Engineer: Which surface of the target does this 90-residue minibinder cover? The target is a cupredoxin domain-containing protein from Salsipaludibacter albus.

Target sequence: MRSSTVQLITLATVVALVACGDASPGAASTPDATSATPVATADSPTSEAAAVAIEAKALEWHYTPDAWTVAAGEAFTLEFNNAGGVEHDWTALKLEEDIEKLAEFEESKVLLEVAEVPSHESRTETFTIEEPGTYQVICTVSGHFNTGMAGTLTVE

Starting binder: VSEEYQAYVAIINQMFAEDLPGARRYKPRFERFLRREADRREAARLFRRLVRRPADRRRFLRILRRLIREYRGRPRARRVFRYLYRRVAR

Predicted structure:
């Protein structure tokens, strides 16, 4: 399967590069939010830059929602919930690599993915996409794209 | 989720992958069938209706024979495929 490709494009690291200095002043307002929450990135300095969360619920044979919008260059978190009875994935293709038939799919077209999610499992992954554009998202499980199991990720 | 559910999905996935005529139009009907947790008798009626043309029926039966081979380690699913084969082949 195609799990290794995902690692390649998630190099866009979690954290913004800047950070330090400016946030200090705001009196207390800071900490708040600050830190300790285990779900939150207790270690991460940019909690408020905590990625915009988008959700995708998979069922046979669709995503809900099937359209998402994120900001270029900013991290986003995908919460993928496979509520179906079989495996699903969420695979974003590179710009200008949209397919109309699954036969056109190749691993080299994958920009990023949440792969091989078993029935009734969820995954949370954080990504950053630098280039604005409209990216096709598909399920690569055999037969699923042919049913129309696809969506659109807009990066602007 | 039951092995029967997964067997039905496997069949439907192959019908979509092979672009059996009309399968895409029946997607909502397949979804309702799966939600109702219908039994294999209802499954047989559904599939027989979809593959009434002899050519489509032959393609469907080939799908079932392939799945029977591929599911050697999954006897419950294989029983569903064999049951449907018998019910549709008539």
């Amino acid at each position: 399967m195609r799990s290794s490709t995902v690692q390649l494009i998630t190099l866009a690291t979690v954290v913004a590069l800047v950070a330090c200095g400016d946030a200090s002043p705001g009196a207390a307002s800071t900490p708040d939010a600050t830190s300790a929450t285990p779900v939150a990135t207790a270690d991460s300095p940019t909690s408020e830059a905590a990625a915009v969360a988008i959700e995708a619920k998979a069922l046979e044979w669709h995503y809900t929602p099937d359209a998402w919008t994120v900001a270029a260059g900013e991290a986003f978190t995908l919460e993928f919930n496979n509520a179906g009875g079989v495996e699903h994935d969420w695979t974003a293709l590179k710009l200008e690599e949209d397919i109309e038939k699954l036969a056109e799919f190749e691993e080299s077209k994958v920009l990023l993915e949440v792969a091989e999610v078993p029935s009734h499992e969820s995954r949370t992954e954080t990504f950053t996409i630098e280039e604005p554009g409209t990216y096709q998202v598909i399920c690569t499980v055999s037969g699923h794209f042919n049913t129309g199991m696809a969506g659109t990720l807009t990066v602007e | 989720v039951s092995e029967e559910y997964q067997a039905y999905v496997a069949i439907i996935n192959q019908m979509f992958a092979e672009d059996l005529p009309g399968a895409r139009r029946y997607k909502p009907r397949f979804e309702r069938f799966l939600r109702r947790e219908a039994d294999r008798r209802e499954a047989a009626r559904l599939f027989r209706r979809l593959v009434r043309r002899p050519a489509d029926r032959r393609r469907f039966l080939r799908i079932l024979r392939r799945l029977i081979r591929e599911y050697r380690g999954r006897p419950r699913a294989r029983r569903v495929f064999r049951y449907l084969y018998r019910r549709v082949a008539r």

Analyst: Mostly loops, around the target's Glu60 and Trp61, Gly85 and Val86, and Ser142 through Thr147. The binder's first two helices lie across them. All structures and effects here come from computed predictions, with no experimental confirmation.

Engineer: Take Arg24Ile, Lys27Leu and Phe30Leu, in binder helix 2. What do the originals touch, and what happens?

Analyst: Arg24 hydrogen-bonds to the backbone of target Asn146. Lys27 bonds to the backbones of target Trp61 and Thr147 and lies against both, while Phe30 meets Trp61. The mutant scores far below the start and has no reliable pose, probably because hydrocarbon side chains cannot supply those bonds, though no single replacement can be blamed.

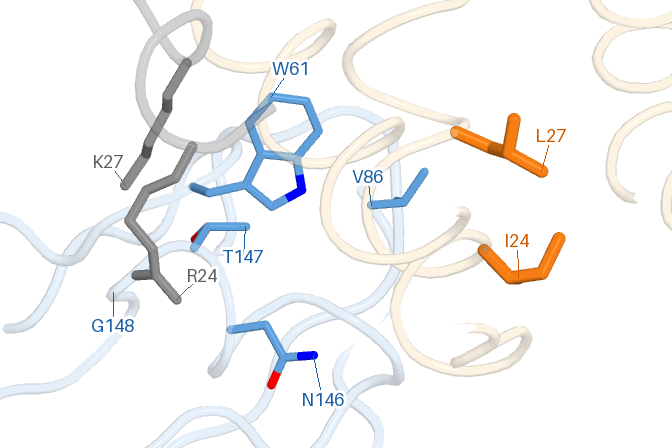
Lys27Leu and Arg24Ile overlaid on the earlier pose near target Trp61, Asn146 and Thr147, with old side chains gray, new ones orange and target residues blue. Dashes in these pictures mark polar contacts in a single prediction; the text counts only contacts that most of the models share.

Engineer: What about Asp19Glu?

Analyst: Binder Asp19 sits in a loop without lasting target contact. Predicted binding is about unchanged. The longer glutamate only grazes target Asn146, apparently to little effect, so the start remains the working design.

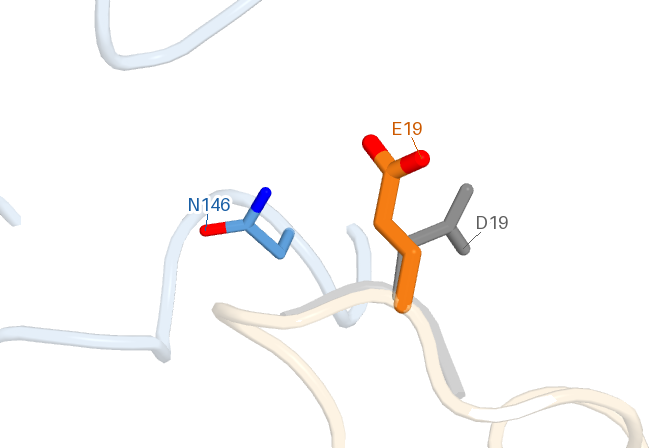
Asp19Glu beside target Asn146.

Engineer: And Gln6Asn with Asn13Phe, in helix 1?

Analyst: Binder Gln6 hydrogen-bonds to the backbone of target Gly85, and Asn13 to target Trp61 and His144. The predicted effect is strongly negative, and no dependable pose emerges. The shorter amide may not reach Gly85, and phenylalanine puts bulk where a polar group was.

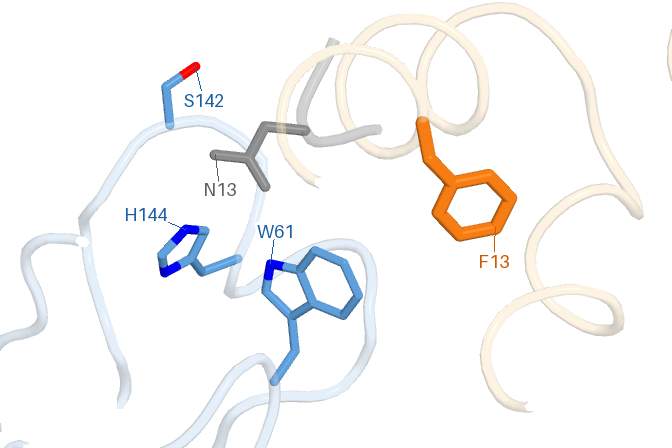
Asn13Phe overlaid on the earlier pose, with target Trp61, Ser142 and His144.

Engineer: How does Asn13His fare alone?

Analyst: It replaces the same partner of target Trp61 and His144, and is predicted to diminish binding. Its placement is uncertain. Histidine can hydrogen-bond, but its ring may be too large or wrongly angled here.

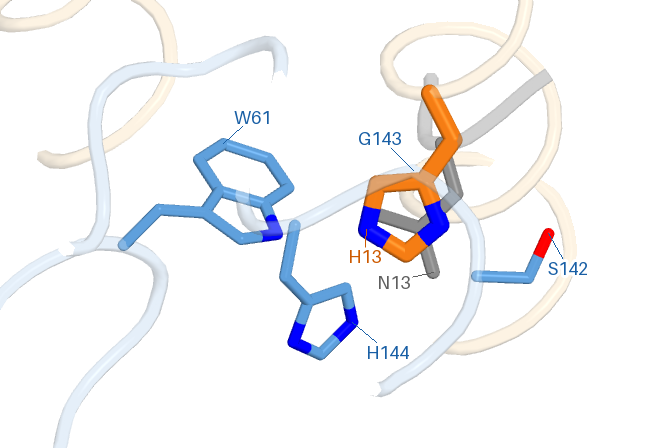
Asn13His among target Trp61, Ser142, Gly143 and His144.

Engineer: What does Tyr5Glu do?

Analyst: Tyr5, in binder helix 1, hydrogen-bonds to target Glu60 and rests on Gly85. The mutant is expected to be a much weaker binder, with no trustworthy pose. Glutamate gives up the flat ring covering the glycine and probably repels Glu60.

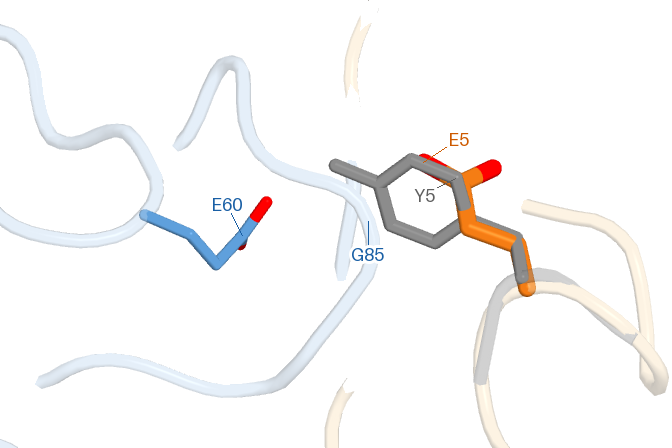
Tyr5Glu overlaid on the earlier pose, with target Glu60 and Gly85.

Engineer: And Asn13Asp?

Analyst: Again the amide bonded to target Trp61 and His144 is replaced. This is predicted to boost binding, and Asp13 enters the working design. Both bonds persist, and binder Phe16 gains contact with target Gly143. Aspartate keeps asparagine's size, unlike histidine or phenylalanine, and its charge probably makes it a better acceptor for the target's ring NH groups.

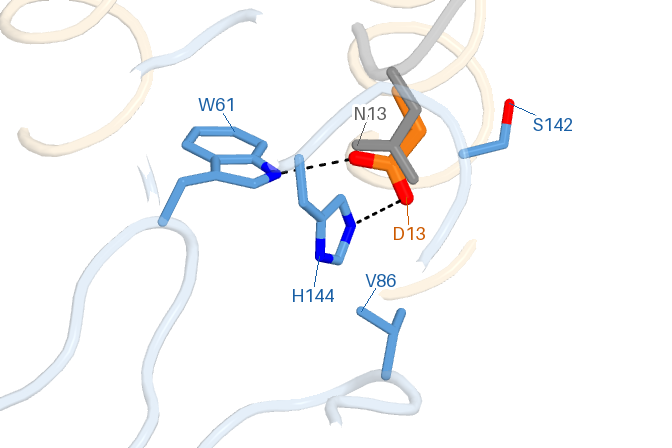
Asn13Asp with target Trp61, Val86, Ser142 and His144.

Engineer: What about Phe16Tyr, Lys27Tyr and Phe30Tyr together?

Analyst: Phe16, in binder helix 1, lies against target Trp61, Gly143 and Thr147, and its backbone bonds to Asn146. Binder Lys27 holds the Trp61 and Thr147 backbones, and Phe30 flanks Trp61. The mutant scores far below the working design and cannot be placed with confidence. Added hydroxyls and bulk may crowd Trp61, or losing lysine's bonds may matter more.

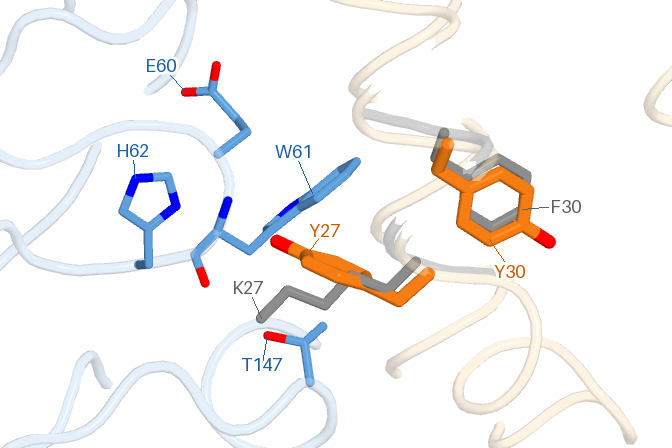
Lys27Tyr and Phe30Tyr overlaid on the earlier pose, with target Glu60, Trp61, His62 and Thr147.

Engineer: How about Val9Met?

Analyst: Val9, in binder helix 1, nestles against target Glu60 and Val86. The replacement is predicted to diminish binding sharply, leaving the pose unresolved. The space probably suits a compact, branched side chain better than a long, flexible one.

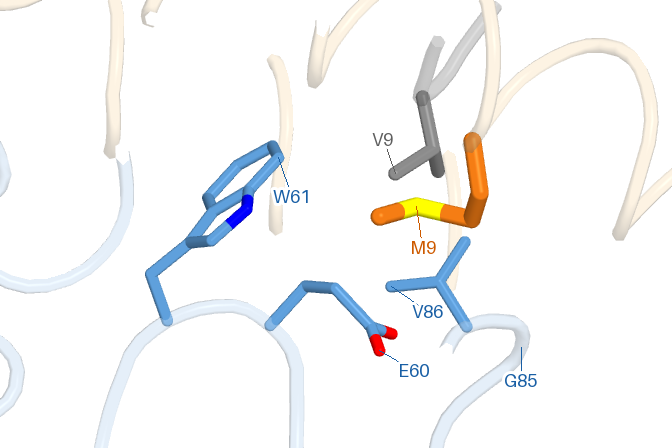
Val9Met with target Glu60, Trp61, Gly85 and Val86.

Engineer: What comes of Leu20Ile with Glu70Lys?

Analyst: Neither binder residue, Leu20 in a loop or Glu70 in helix 4, touches the target consistently. The mutant scores above the working design, so both replacements are kept. Neither new residue makes steady contact, and binder Phe16 loses its backbone bond to target Asn146. The contacts do not explain the gain.

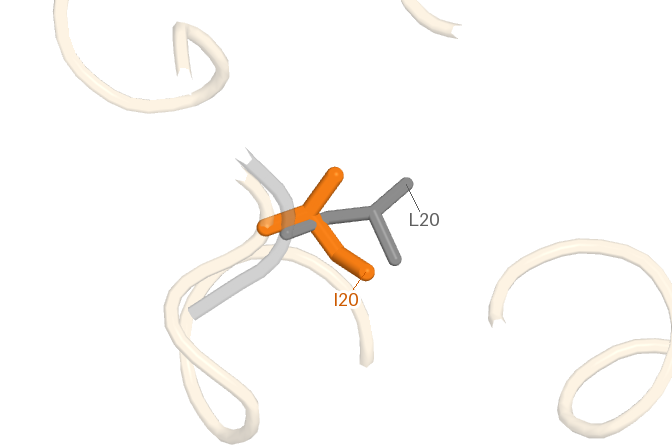
Leu20Ile, with no target residue near enough to draw.

Engineer: And Asp13Ser, Ala17Gly and Arg24Leu?

Analyst: Binder Asp13 bonds to target Trp61 and His144, Ala17 in helix 1 brushes target Ser142, Gly143 and Asn146, and Arg24 bonds to the Asn146 backbone. The predicted effect is strongly negative. Ser13 keeps only the Trp61 bond, Gly17 grazes Asn146, and Leu24 leans on target Thr147 without a hydrogen bond.

Binder Val9 gains contact with Trp61, but Gln6 loses its bond to target Gly85, Phe16 leaves Gly143, and Phe30 leaves Trp61. Serine seems too short to bridge both partners, and glycine may loosen the helix, but the three contributions cannot be separated.

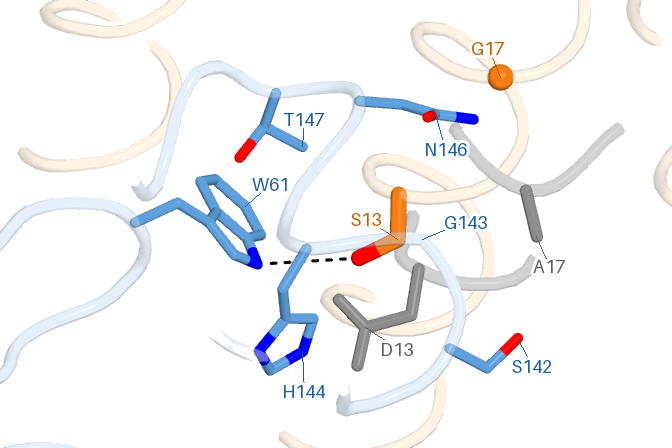
Asp13Ser and Ala17Gly near target Trp61, Ser142, His144 and Asn146.

Engineer: What about Ile12Trp, Gln14Leu and Arg24Thr?

Analyst: In binder helix 1, Ile12 presses on target Trp61 and Gln14 skims Ser142, while Arg24 in helix 2 supplies the bond to target Asn146. The mutant is expected to be a far weaker binder, and its pose is unreliable. Tryptophan may collide with Trp61, and threonine probably lacks arginine's reach.

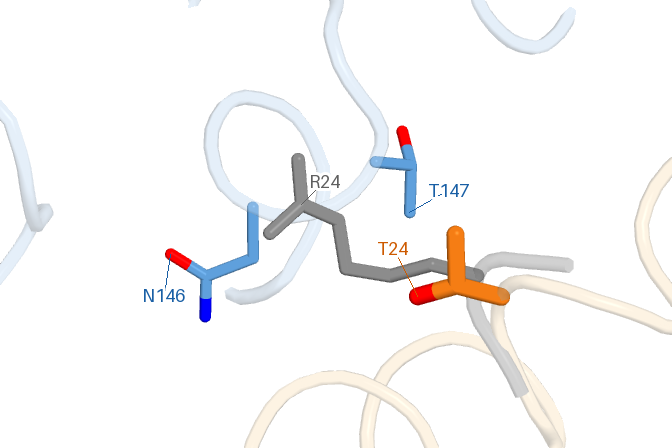
Arg24Thr with target Asn146 and Thr147.

Engineer: How do Gln14Gly and Arg82Leu fare?

Analyst: Binder Gln14 has only that light touch on target Ser142, and Arg82 in helix 5 has no regular target partner. The mutant scores below the working design. Neither new residue holds a contact. So little changes at the interface that the cause may lie within the binder, perhaps glycine destabilizing helix 1.

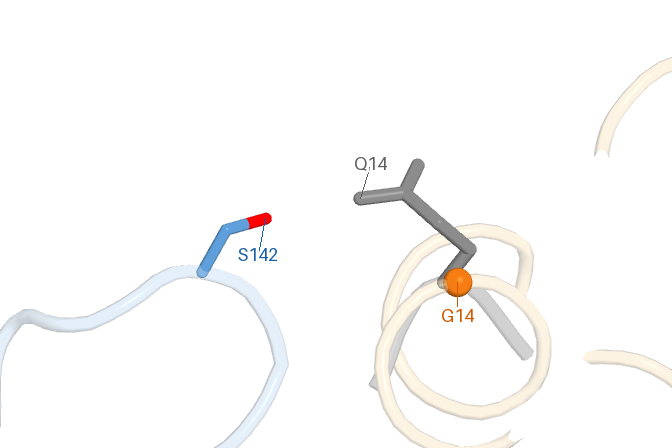
Gln14Gly beside target Ser142.

Engineer: And Glu18Asp, Glu37Gly and Leu46Ile?

Analyst: These lie in the binder's helix 1, a loop and helix 3, respectively, all without persistent target contact. The predicted effect is positive, and all three join the working design. The new residues also lack steady contacts, so the interface reveals neither a reason nor which one matters.

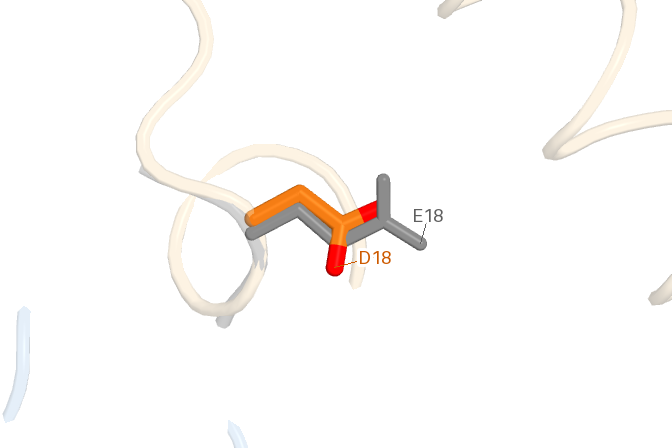
Glu18Asp, with no target residue within drawing range.

Engineer: What does Ala55Arg do?

Analyst: Ala55, in binder helix 4, does not engage the target. The mutant scores about level with the working design and is not kept. Arginine finds no stable target partner either, which probably explains the indifference.

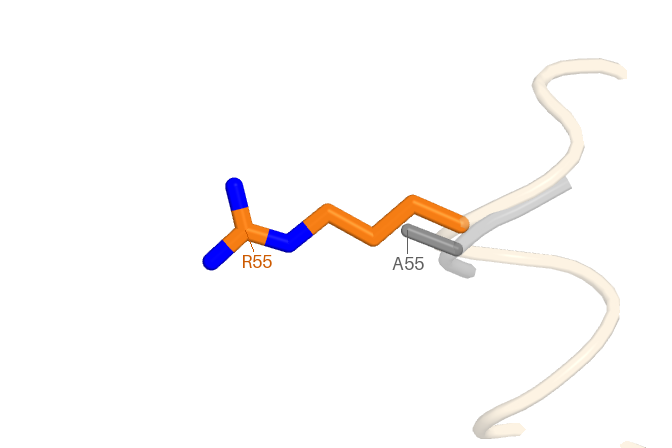
Ala55Arg, with no target residue close enough to show.

Engineer: What about Asp19Glu on the current working design?

Analyst: The binder's loop aspartate still has no lasting contact, and the predicted effect is again neutral. Glutamate just reaches target Asn146, seemingly too lightly to matter, and Asp19 stays.

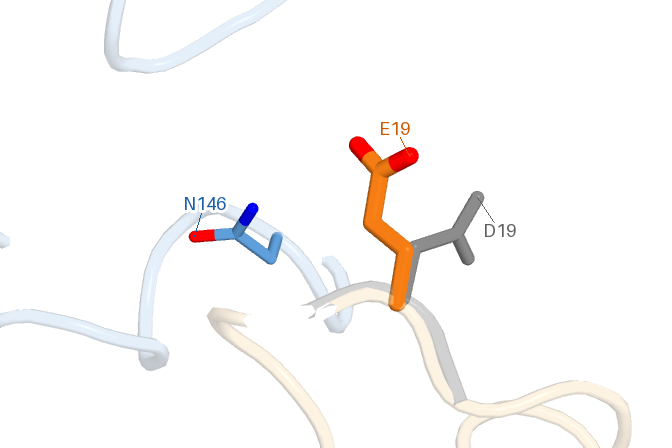
Asp19Glu next to target Asn146.

Engineer: And Ile12Pro, Ala17Ser and Glu31Phe?

Analyst: Binder Ile12 and, from helix 2, Glu31 both rest against target Trp61, while Ala17 skims target Ser142, Gly143 and Asn146. The combination is predicted to diminish binding greatly. The binder shifts: Pro12 still meets Trp61, Ser17 settles against Ser142, and Phe31 lies on target Glu60 and His62.

Binder Val1 and Gln6 lose their contact and bond with target Gly85, and Phe16 loses Gly143. Proline may distort helix 1, or phenylalanine may draw the binder out of register.

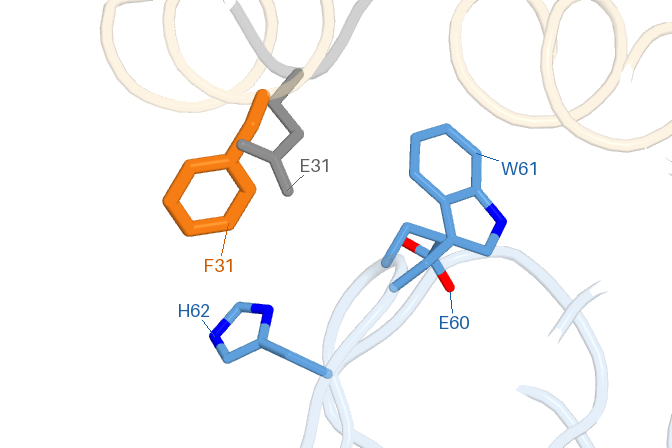
Glu31Phe with target Glu60, Trp61 and His62.

Engineer: How about Ile11Val, Arg49Glu and Ala55Arg?

Analyst: The originals, in binder helices 1, 3 and 4, keep no regular contact with the target. Binding is expected to stay about the same, and none is adopted. The new side chains likewise stay out of the interface, the likely reason.

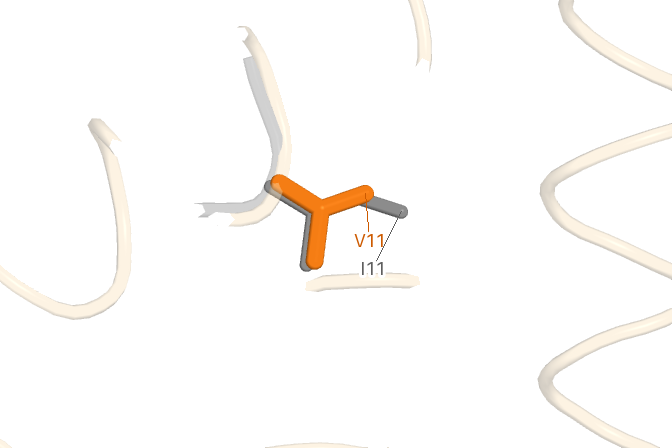
Ile11Val, with no target residue near enough to appear.

Engineer: Which design is best overall?

Analyst: The working design carrying Asn13Asp, Glu18Asp, Leu20Ile, Glu37Gly, Leu46Ile and Glu70Lys. It scores far above the start, and its interface is predicted with confidence.

Final binder: VSEEYQAYVAIIDQMFADDIPGARRYKPRFERFLRRGADRREAARIFRRLVRRPADRRRFLRILRRLIRKYRGRPRARRVFRYLYRRVAR

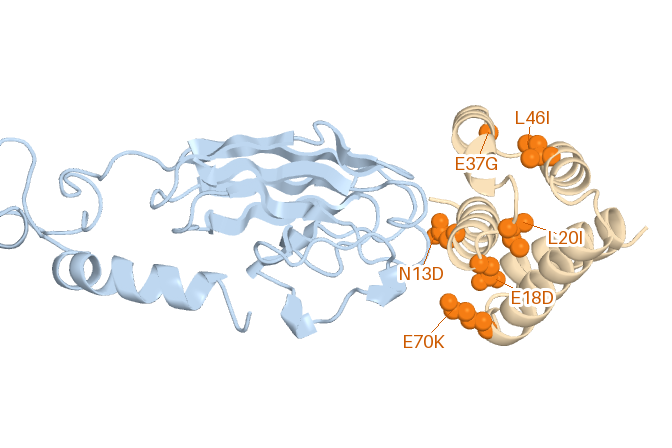
The final complex, with the target pale blue, the binder pale orange and side chains that differ from the start as orange spheres.

Engineer: What does this target want from a binder?

Analyst: The predictions favor surrounding target Trp61 with hydrocarbon surface, supplied by binder Ile12, Phe16, Phe30 and Leu34 and presumably the stems of Lys27 and Glu31. At binder position 13 they favor a small acceptor bridging target Trp61 and His144, with aspartate the best tried. Single replacements also support Tyr5, which bonds to target Glu60 and covers Gly85, and compact Val9 beside target Val86.

The long polar side chains of binder Gln6, Arg24 and Lys27 reach the target's backbone and look worth keeping, though that evidence comes from combined replacements. The predictions disfavor an acid at position 5, extra length at 9 and rings at 13, and, less certainly, added bulk around Trp61 or glycine and proline within helix 1. Replacements outside the interface can raise predicted binding too, but the contacts offer no rule for choosing them.